# Redesigning a nanobody against a YopX domain protein

The nanobody covers a mixed surface on its target, a YopX protein domain-containing protein. Strands offer backbone groups and hydrophobic side chains, surrounding loops carry glutamates, and short helices contribute further acidic and aromatic residues.

Target sequence: MIPKFRYWSNALQKVADVIAINFIKNEVTILPESTGYIVPLNEEYLMQSTGLFDKNGTEIFEGDIIKMRFPMDRRFIGRFKVIKDPVSPRIGLLDESLTTEVYDLYNYMPDYYEVAGNVFEEVVG

Starting nanobody: QVQLVESGGGLVQVGGSLRLSCVVSGSILRSYIMGWYRQAPGKRREMVADINSNGITKYAGSVKGRFTISRDNAKKTSYLQMNNVKPEDTGVYYCRLLQIRYYWGQGTQVTVSS

Predicted complex (target, then binder):
């Protein structure tokens, strides 16, 4: 399986698909629309696919915000940040407004969640 | 990129107090969790305390009531106030940052002597 990435473009203020990474030049090629752009790689803006999909078939990436509605446990009703553990296949969920606990997305069927945004695209206020 | 630097470790007598600090540098998001973990000789790294951007905390049962985590968001710094320390608190203390992934400091040694 080939890793799949998205990238936050500060210049465009949008999340864009990654079509190439040049490790020698430390650059990334992003595709915000139909034209590729080469920018210096900032690892903090790079978001890897989890390989999982929400109830609508939308692919889930690190830093996505998912809206979850799990009726059996109120802790899992709300908006959660998607966290990828670098040393395990676990995909974490964090509602950092209410807790410091990281939960495992694998415990829930896709029927219970959908992508609602991304941490970089949140507005102030 | 993101770097974490711990300080304040050292030798402390049983029943004494010690304050650890962790300074974060580099790109950070608006919202993140800071935490402290520790590793005793021959044991696995364990959570000590976590604090989110709103000041909500969680503590390991073994330190609750004795340790206090706090943060200064303007200085990008977290603190672990260790009071009434015990021999079992001896270990390497690691700062942890959680944004969309985990970052770790290099650790600072705390040794509790009788």
């Amino acid at each position: 399986m080939i890793p799949k990435f998205r990238y936050w473009s500060n210049a465009l203020q949008k999340v864009a698909d990654v079509i190439a990474i040049n490790f020698i030049k430390n650059e990334v090629t992003i595709l915000p629309e139909s034209t590729g752009y080469i920018v210096p790689l900032n690892e903090e803006y790079l978001m890897q696919s989890t390989g999982l999909f929400d109830k609508n078939g939308t692919e889930i990436f690190e830093g996505d915000i998912i809206k979850m509605r799990f009726p059996m446990d109120r802790r899992f009703i709300g908006r959660f940040k998607v966290i990828k553990d670098p040393v395990s296949p676990r995909i974490g969920l964090l509602d950092e407004s209410l807790t410091t606990e990281v939960y495992d997305l694998y415990n829930y069927m896709p029927d219970y969640y959908e992508v609602a945004g991304n941490v970089f695209e949140e507005v102030v206020g | 990129q993101v770097q974490l630097v711990e300080s304040g470790g050292g030798l402390v007598q049983v029943g004494g107090s010690l304050r650890l600090s962790c300074v974060v540098s580099g790109s950070i998001l608006r919202s993140y969790i800071m935490g402290w973990y520790r590793q005793a000789p021959g044991k696995r790294r364990e959570m000590v305390a976590d604090i989110n951007s709103n000041g909500i905390t969680k503590y390991a049962g073994s330190v609750k009531g004795r340790f206090t985590i706090s943060r200064d968001n303007a200085k990008k710094t977290s603190y672990l106030q260790m009071n009434n320390v015990k021999p079992e608190d001896t270990g390497v203390y690691y700062c942890r940052l959680l944004q969309i992934r985990y970052y770790w400091g290099q650790g600072t040694q705390v040794t509790v002597s009788s």

All structures and binding outcomes here are computed predictions, not measurements. Numbering runs sequentially along each chain and follows no antibody scheme. Each design modifies the baseline, the best sequence so far.

At the start, the binder's first recognition loop, CDR1, reaches target E44, E96 and F120. CDR2 meets the target loop from E96 to E101, and CDR3 runs alongside target K81 to P86.

## Design 1: R30->S + R101->V

R30->S + R101->V is predicted to weaken binding sharply. In the baseline, binder R101 forms salt bridges with target E44 and E62 and a hydrogen bond to the target L46 backbone, while binder R30 only grazes the surface. Valine's side chain can supply none of those bonds, making it the likelier culprit, although the variant cannot be placed reliably on the target. The starting sequence stays.

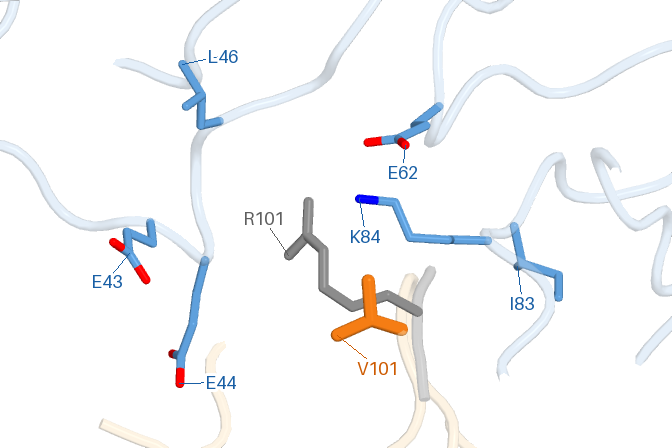
R101->V near target E44, L46 and E62, with the old side chain gray, the new one orange and target residues blue. Only one of the repeated predictions is pictured each time, with dashes for its possible hydrogen bonds; the text follows the consensus of the predictions, so the two can differ.

## Design 2: L98->I + Q99->Y

L98->I + Q99->Y gives a better predicted binder. In CDR3, I98 keeps leucine's contact with target I83 but loses target L94. Binder Y99 retains the hydrogen bond to target K81, which comes from its backbone.

CDR1 also adjusts: L29 trades target V119 for Y45, R30 engages target V119, and S27 leaves target E44. The gain may be partly indirect, and neither substitution can claim it alone. Both enter the baseline.

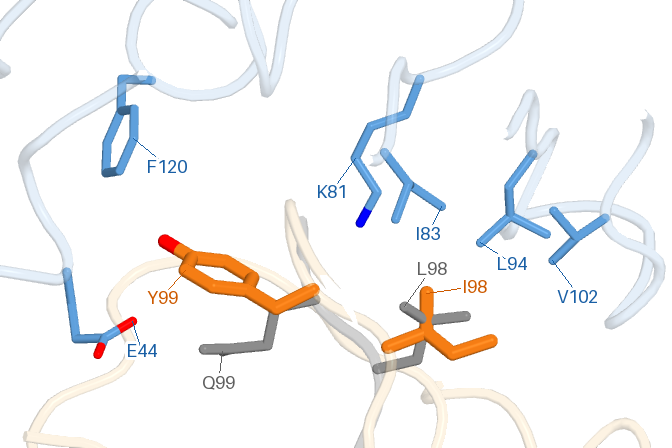
L98->I + Q99->Y near target K81, I83 and L94.

## Design 3: D50->E + I100->P

D50->E + I100->P leaves the nanobody a much weaker predicted binder, and both are dropped. Binder D50 normally rests against target T100, while binder I100 touches target E62 and G63 and pairs its backbone with that of target K84. Proline lacks an amide hydrogen and restricts the chain, which could break this pairing and explain why no convincing complex emerges.

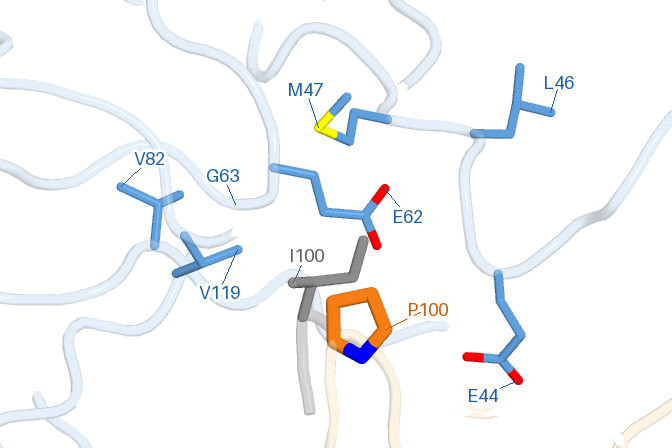
I100->P near target E62, G63 and V82.

## Design 4: S27->K + S31->A + D50->R + R101->L

In predicted binding, S27->K + S31->A + D50->R + R101->L is a large step backward, so the baseline stands. The variant's placement is uncertain, but leucine cannot reproduce binder R101's salt bridges, and alanine removes the hydroxyl that binder S31 offers target E96. Reversing the charge at binder position 50 may add to the cost.

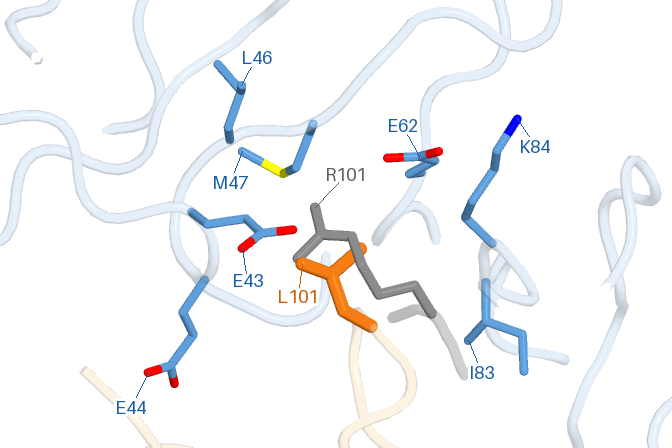
R101->L near target E44, L46 and E62.

## Design 5: Y32->W + D50->Q + Y102->P + Y103->V

For Y32->W + D50->Q + Y102->P + Y103->V, the computed verdict is strongly unfavorable, and none is kept. In the baseline's CDR3, Y102 lies against target I83, D85 and P86, and Y103 hydrogen-bonds to target E44. Removing both rings and inserting proline plausibly disrupts this end of the loop, though there is no dependable structure to inspect.

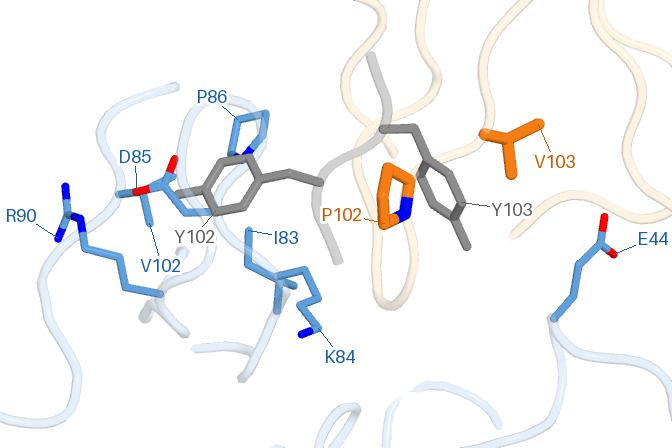
Y102->P + Y103->V near target E44, I83, D85 and P86.

## Design 6: S31->D + Y32->R + I56->L + Y99->K

One would expect S31->D + Y32->R + I56->L + Y99->K to bind about as tightly as the baseline, which stays. Binder R32 gains a salt bridge with target E96 and packing that tyrosine lacks, but approaches the like charge of target K81. Binder positions 31 and 99 lose their hydrogen bonds, and position 56 shifts from target L98 to T99. Gains and losses appear to cancel.

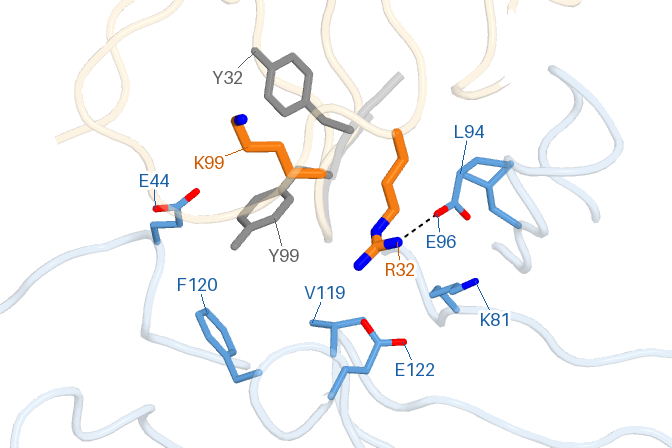
Y32->R + Y99->K near target K81, L94, E96 and V119.

## Design 7: N52->D + I56->L

N52->D + I56->L greatly weakens modeled binding and is discarded. In CDR2, position 52 loses its hydrogen bond to the target E96 backbone, and position 56 loosens from target L98. Since I56->L also appears in the neutral design 6, suspicion falls on aspartate, which brings negative charge to an acidic target loop.

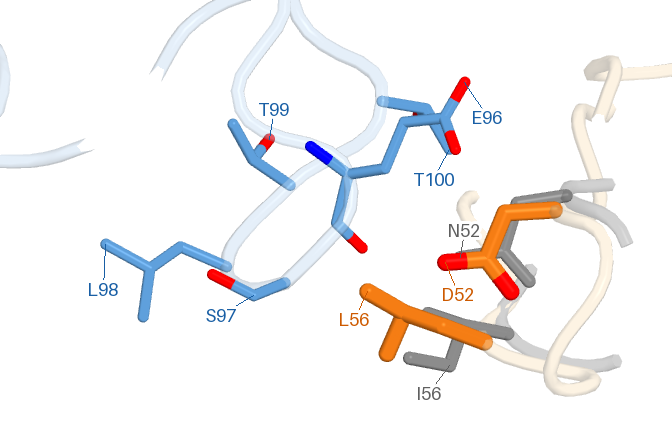
N52->D + I56->L beside the target loop from E96 to T100.

## Design 8: Y32->F + R101->P

Y32->F + R101->P gives a far worse predicted binder and is set aside. No reliable binding geometry results. Binder Y32 hardly contacts the target, so losing its hydroxyl probably matters less than replacing R101, which removes the partner of target E44 and E62 while constraining CDR3.

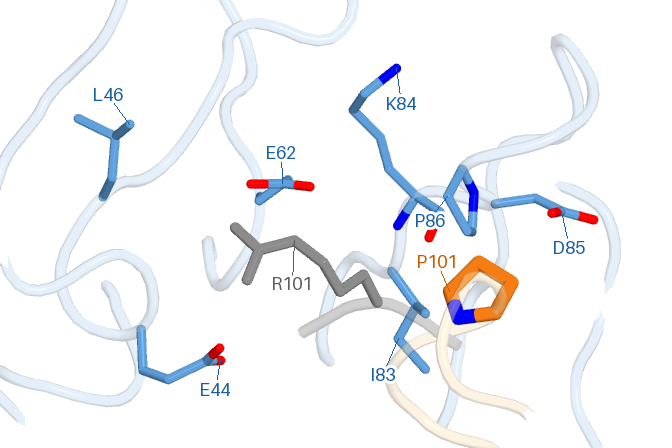
R101->P, laid onto the baseline's pose, near target E44, L46 and E62.

## Design 9: L29->Y + Y32->N + I51->S + Y103->R

L29->Y + Y32->N + I51->S + Y103->R makes the nanobody a much weaker binder in the model, and the baseline holds. Binder R103 gains salt bridges with target E43 and E44, but position 29 exchanges target Y45 and F120 for V119, and binder R30 and I98 lose packing. Binder positions 32 and 51 remain peripheral, though serine at 51 might unsettle the nanobody's own core. New salt bridges do not guarantee a gain.

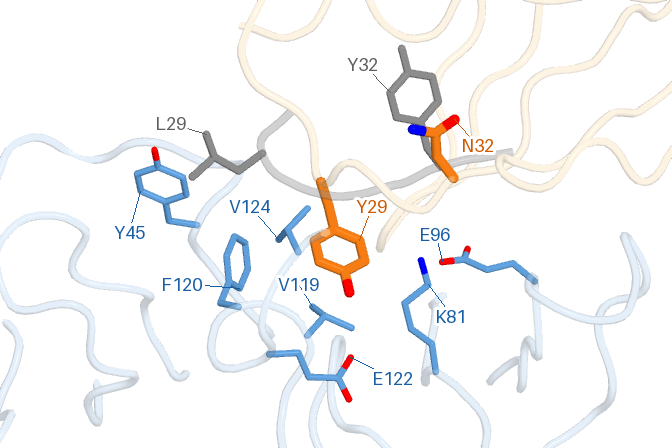
L29->Y + Y32->N near target Y45, E96, V119 and F120.

## Design 10: L29->E + Y32->T + I56->N + Y99->Q

For predicted binding, L29->E + Y32->T + I56->N + Y99->Q is a major setback and is not retained. Baseline L29 sits against target Y45 and F120, and I56 against target L98. Charged or polar replacements probably suit these hydrophobic neighbors poorly, but the new contacts are too uncertain to read.

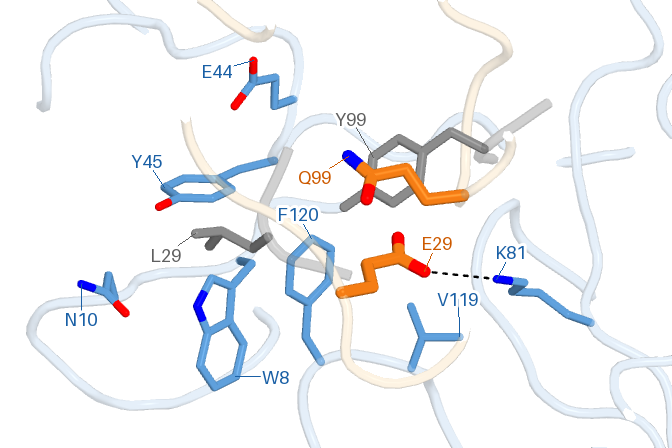
L29->E + Y99->Q near target Y45, K81 and F120.

## Design 11: N52->S

The predicted effect of N52->S on binding is favorable, and it joins the baseline. Serine gives up asparagine's hydrogen bond to the target E96 backbone and only brushes target E96 and T100, so the contacts do not explain the gain. A small, neutral residue may simply fit more easily. This also suggests that losing the same bond does not by itself explain design 7.

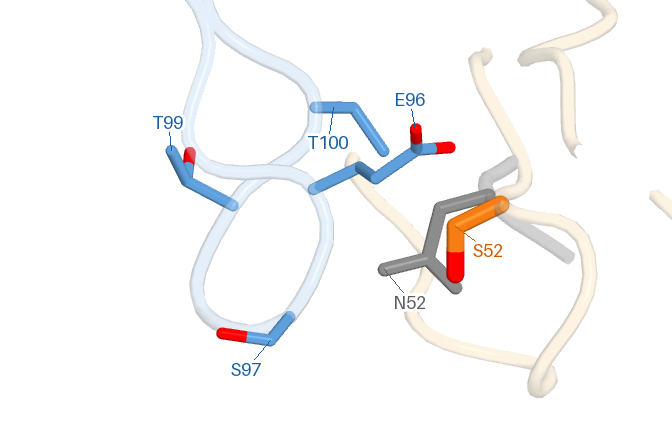
N52->S near target E96, S97 and T100.

## Design 12: I33->V

The I33->V variant is expected to bind more weakly than the baseline, so isoleucine stays. Both side chains reach from CDR1 to target L94, E96 and T100. Valine is one carbon smaller and may fill the space less fully in this background, although its partners are unchanged.

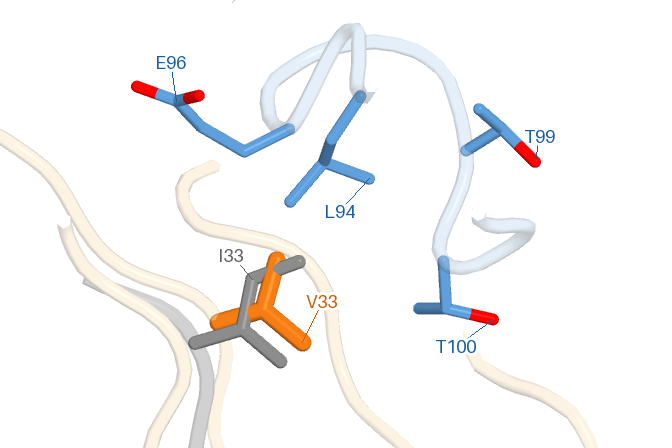
I33->V near target L94, E96 and T100.

## Design 13: Y32->G + N54->Y + I98->L + I100->T

Y32->G + N54->Y + I98->L + I100->T strengthens predicted binding and becomes the baseline. Two marginal binder positions now engage: G32 hydrogen-bonds through its backbone to target E96, and Y54 lies against target E96 and S97. Binder S52 and S53 also gain bonds to E96, perhaps because removing the ring at 32 makes room.

In CDR3, T100 adds a hydrogen bond to target E62 while preserving the backbone pairing with target K84. The restored binder L98 keeps target I83 but loses V102, and CDR1 gives up some contacts with target Y45 and V119. The credit belongs to the combination.

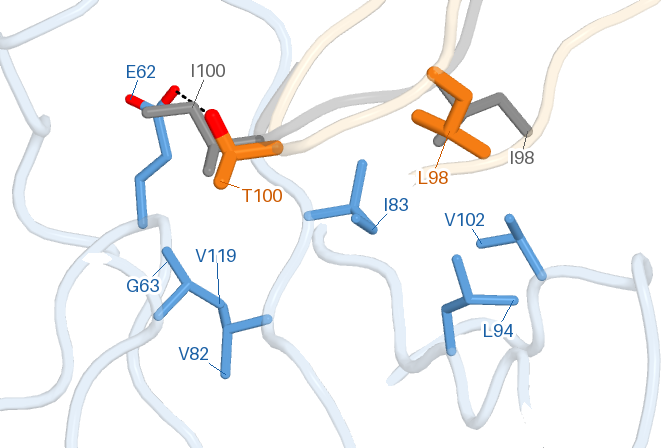
I100->T + I98->L near target E62, G63, I83 and L94.

## Design 14: I28->V

I28->V brings essentially no change in predicted binding, and the baseline keeps isoleucine. The shorter CDR1 side chain withdraws from target Y45 and F120, and binder L29 also loses F120. This packing therefore seems to tolerate some loosening.

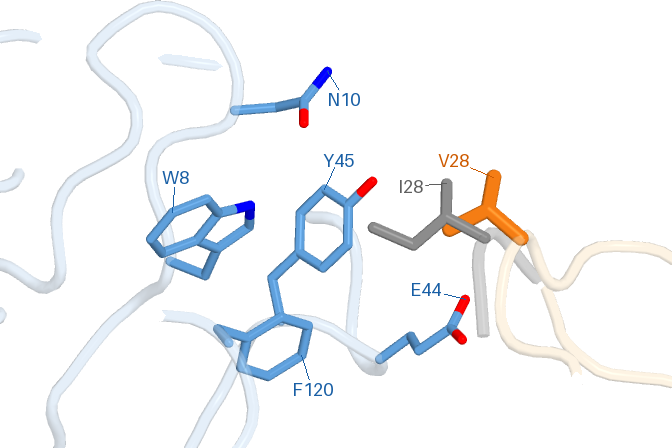
I28->V near target E44, Y45 and F120.

## Design 15: I33->H + D50->S + S52->T + Y103->L

I33->H + D50->S + S52->T + Y103->L leaves a far weaker predicted binder and is dropped. With no trustworthy complex, the cause is open. Histidine puts a polar ring where binder I33 meets target L94 and T100, and threonine may crowd the spot where binder S52 bonds to target E96.

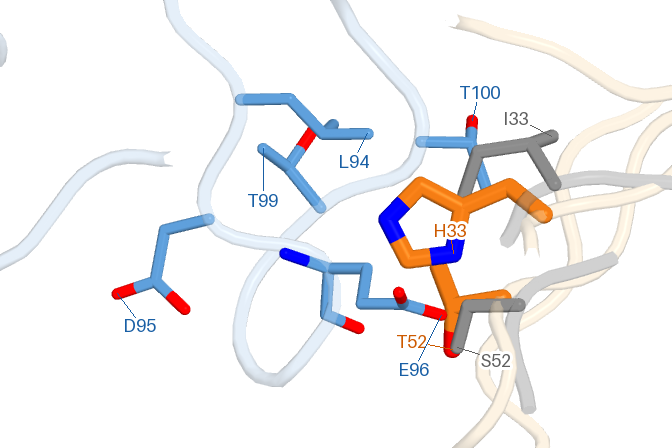
I33->H + S52->T, laid onto the baseline's pose, near target L94, E96 and T100.

## Design 16: I33->V + Y99->Q

In modeled binding, I33->V + Y99->Q is neither a gain nor a loss, and the baseline remains. Binder V33 keeps isoleucine's partners, while Q99 retains the backbone bond to target K81 but loses target V119. Binder L29 picks up V119, and binder L98 reaches target L94. These adjustments may offset the cost of valine seen in design 12, though the background also differs.

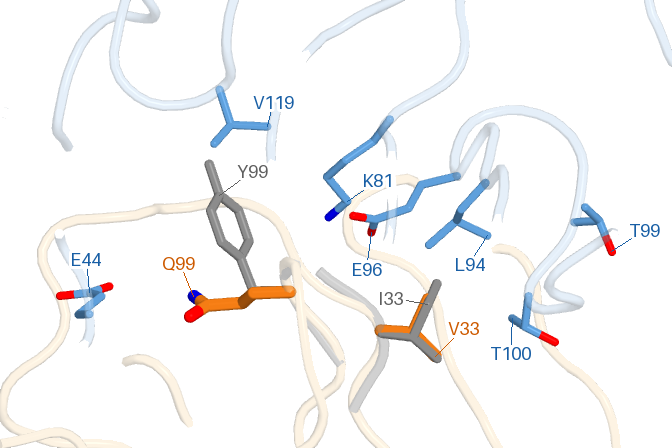
I33->V + Y99->Q near target K81, L94, T100 and V119.

## Design 17: I28->H + I51->T + Y54->H + K58->L

The prediction for I28->H + I51->T + Y54->H + K58->L is strongly unfavorable, and none is adopted. CDR1 loses packing against target Y45 and F120, but design 14 tolerates a similar loss. Binder H54 keeps tyrosine's partners, and positions 51 and 58 stay marginal, so the contacts leave the drop largely unexplained. Removing a positive charge near target E101 might contribute.

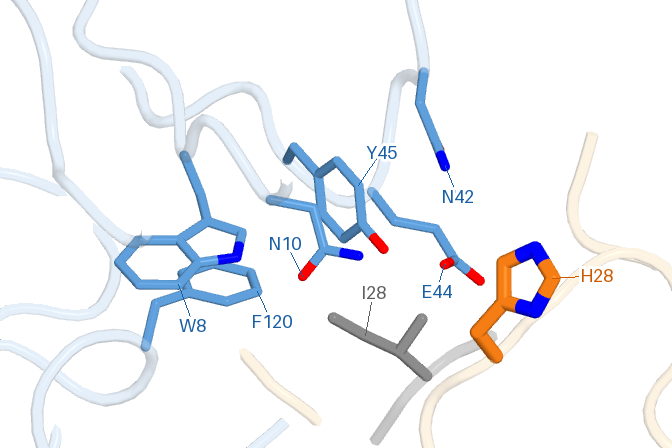
I28->H near target E44, Y45 and F120.

## What this target wants

The best sequence is design 13, predicted to bind far better than the start, with a confidently modeled interface. Its net substitutions are Y32->G + N52->S + N54->Y + Q99->Y + I100->T.

Final nanobody: QVQLVESGGGLVQVGGSLRLSCVVSGSILRSGIMGWYRQAPGKRREMVADISSYGITKYAGSVKGRFTISRDNAKKTSYLQMNNVKPEDTGVYYCRLLYTRYYWGQGTQVTVSS

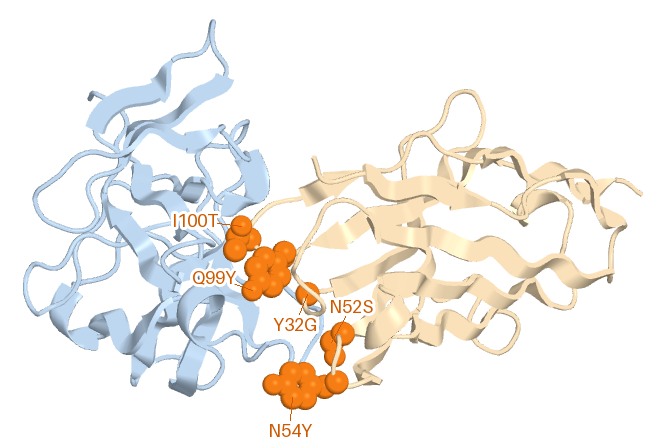
The final complex, with the target pale blue, the binder pale orange and side chains that differ from the start as orange spheres.

The predictions favor a CDR3 whose backbone bonds to target K81, K84 and D85. Its side chains supply an aliphatic residue at 98 against target I83, threonine at 100 and arginine at 101 toward target E62, and tyrosine at 102 beside target D85. Binder position 99 is more permissive.

Around target E96, they favor small, neutral binder residues at 32 and 52, together with tyrosine at 54 and isoleucine at 33. Aliphatic residues at binder 28, 29 and 56 suit the hydrophobic patches at the edges.

They disfavor replacing binder R101, putting proline into CDR3, and placing acids at binder 29 or 52. Every design altering binder D50, I51 or Y103 also fares much worse. These warnings all come from combined substitutions, so they are less specific than the isolated predicted benefit of serine at 52.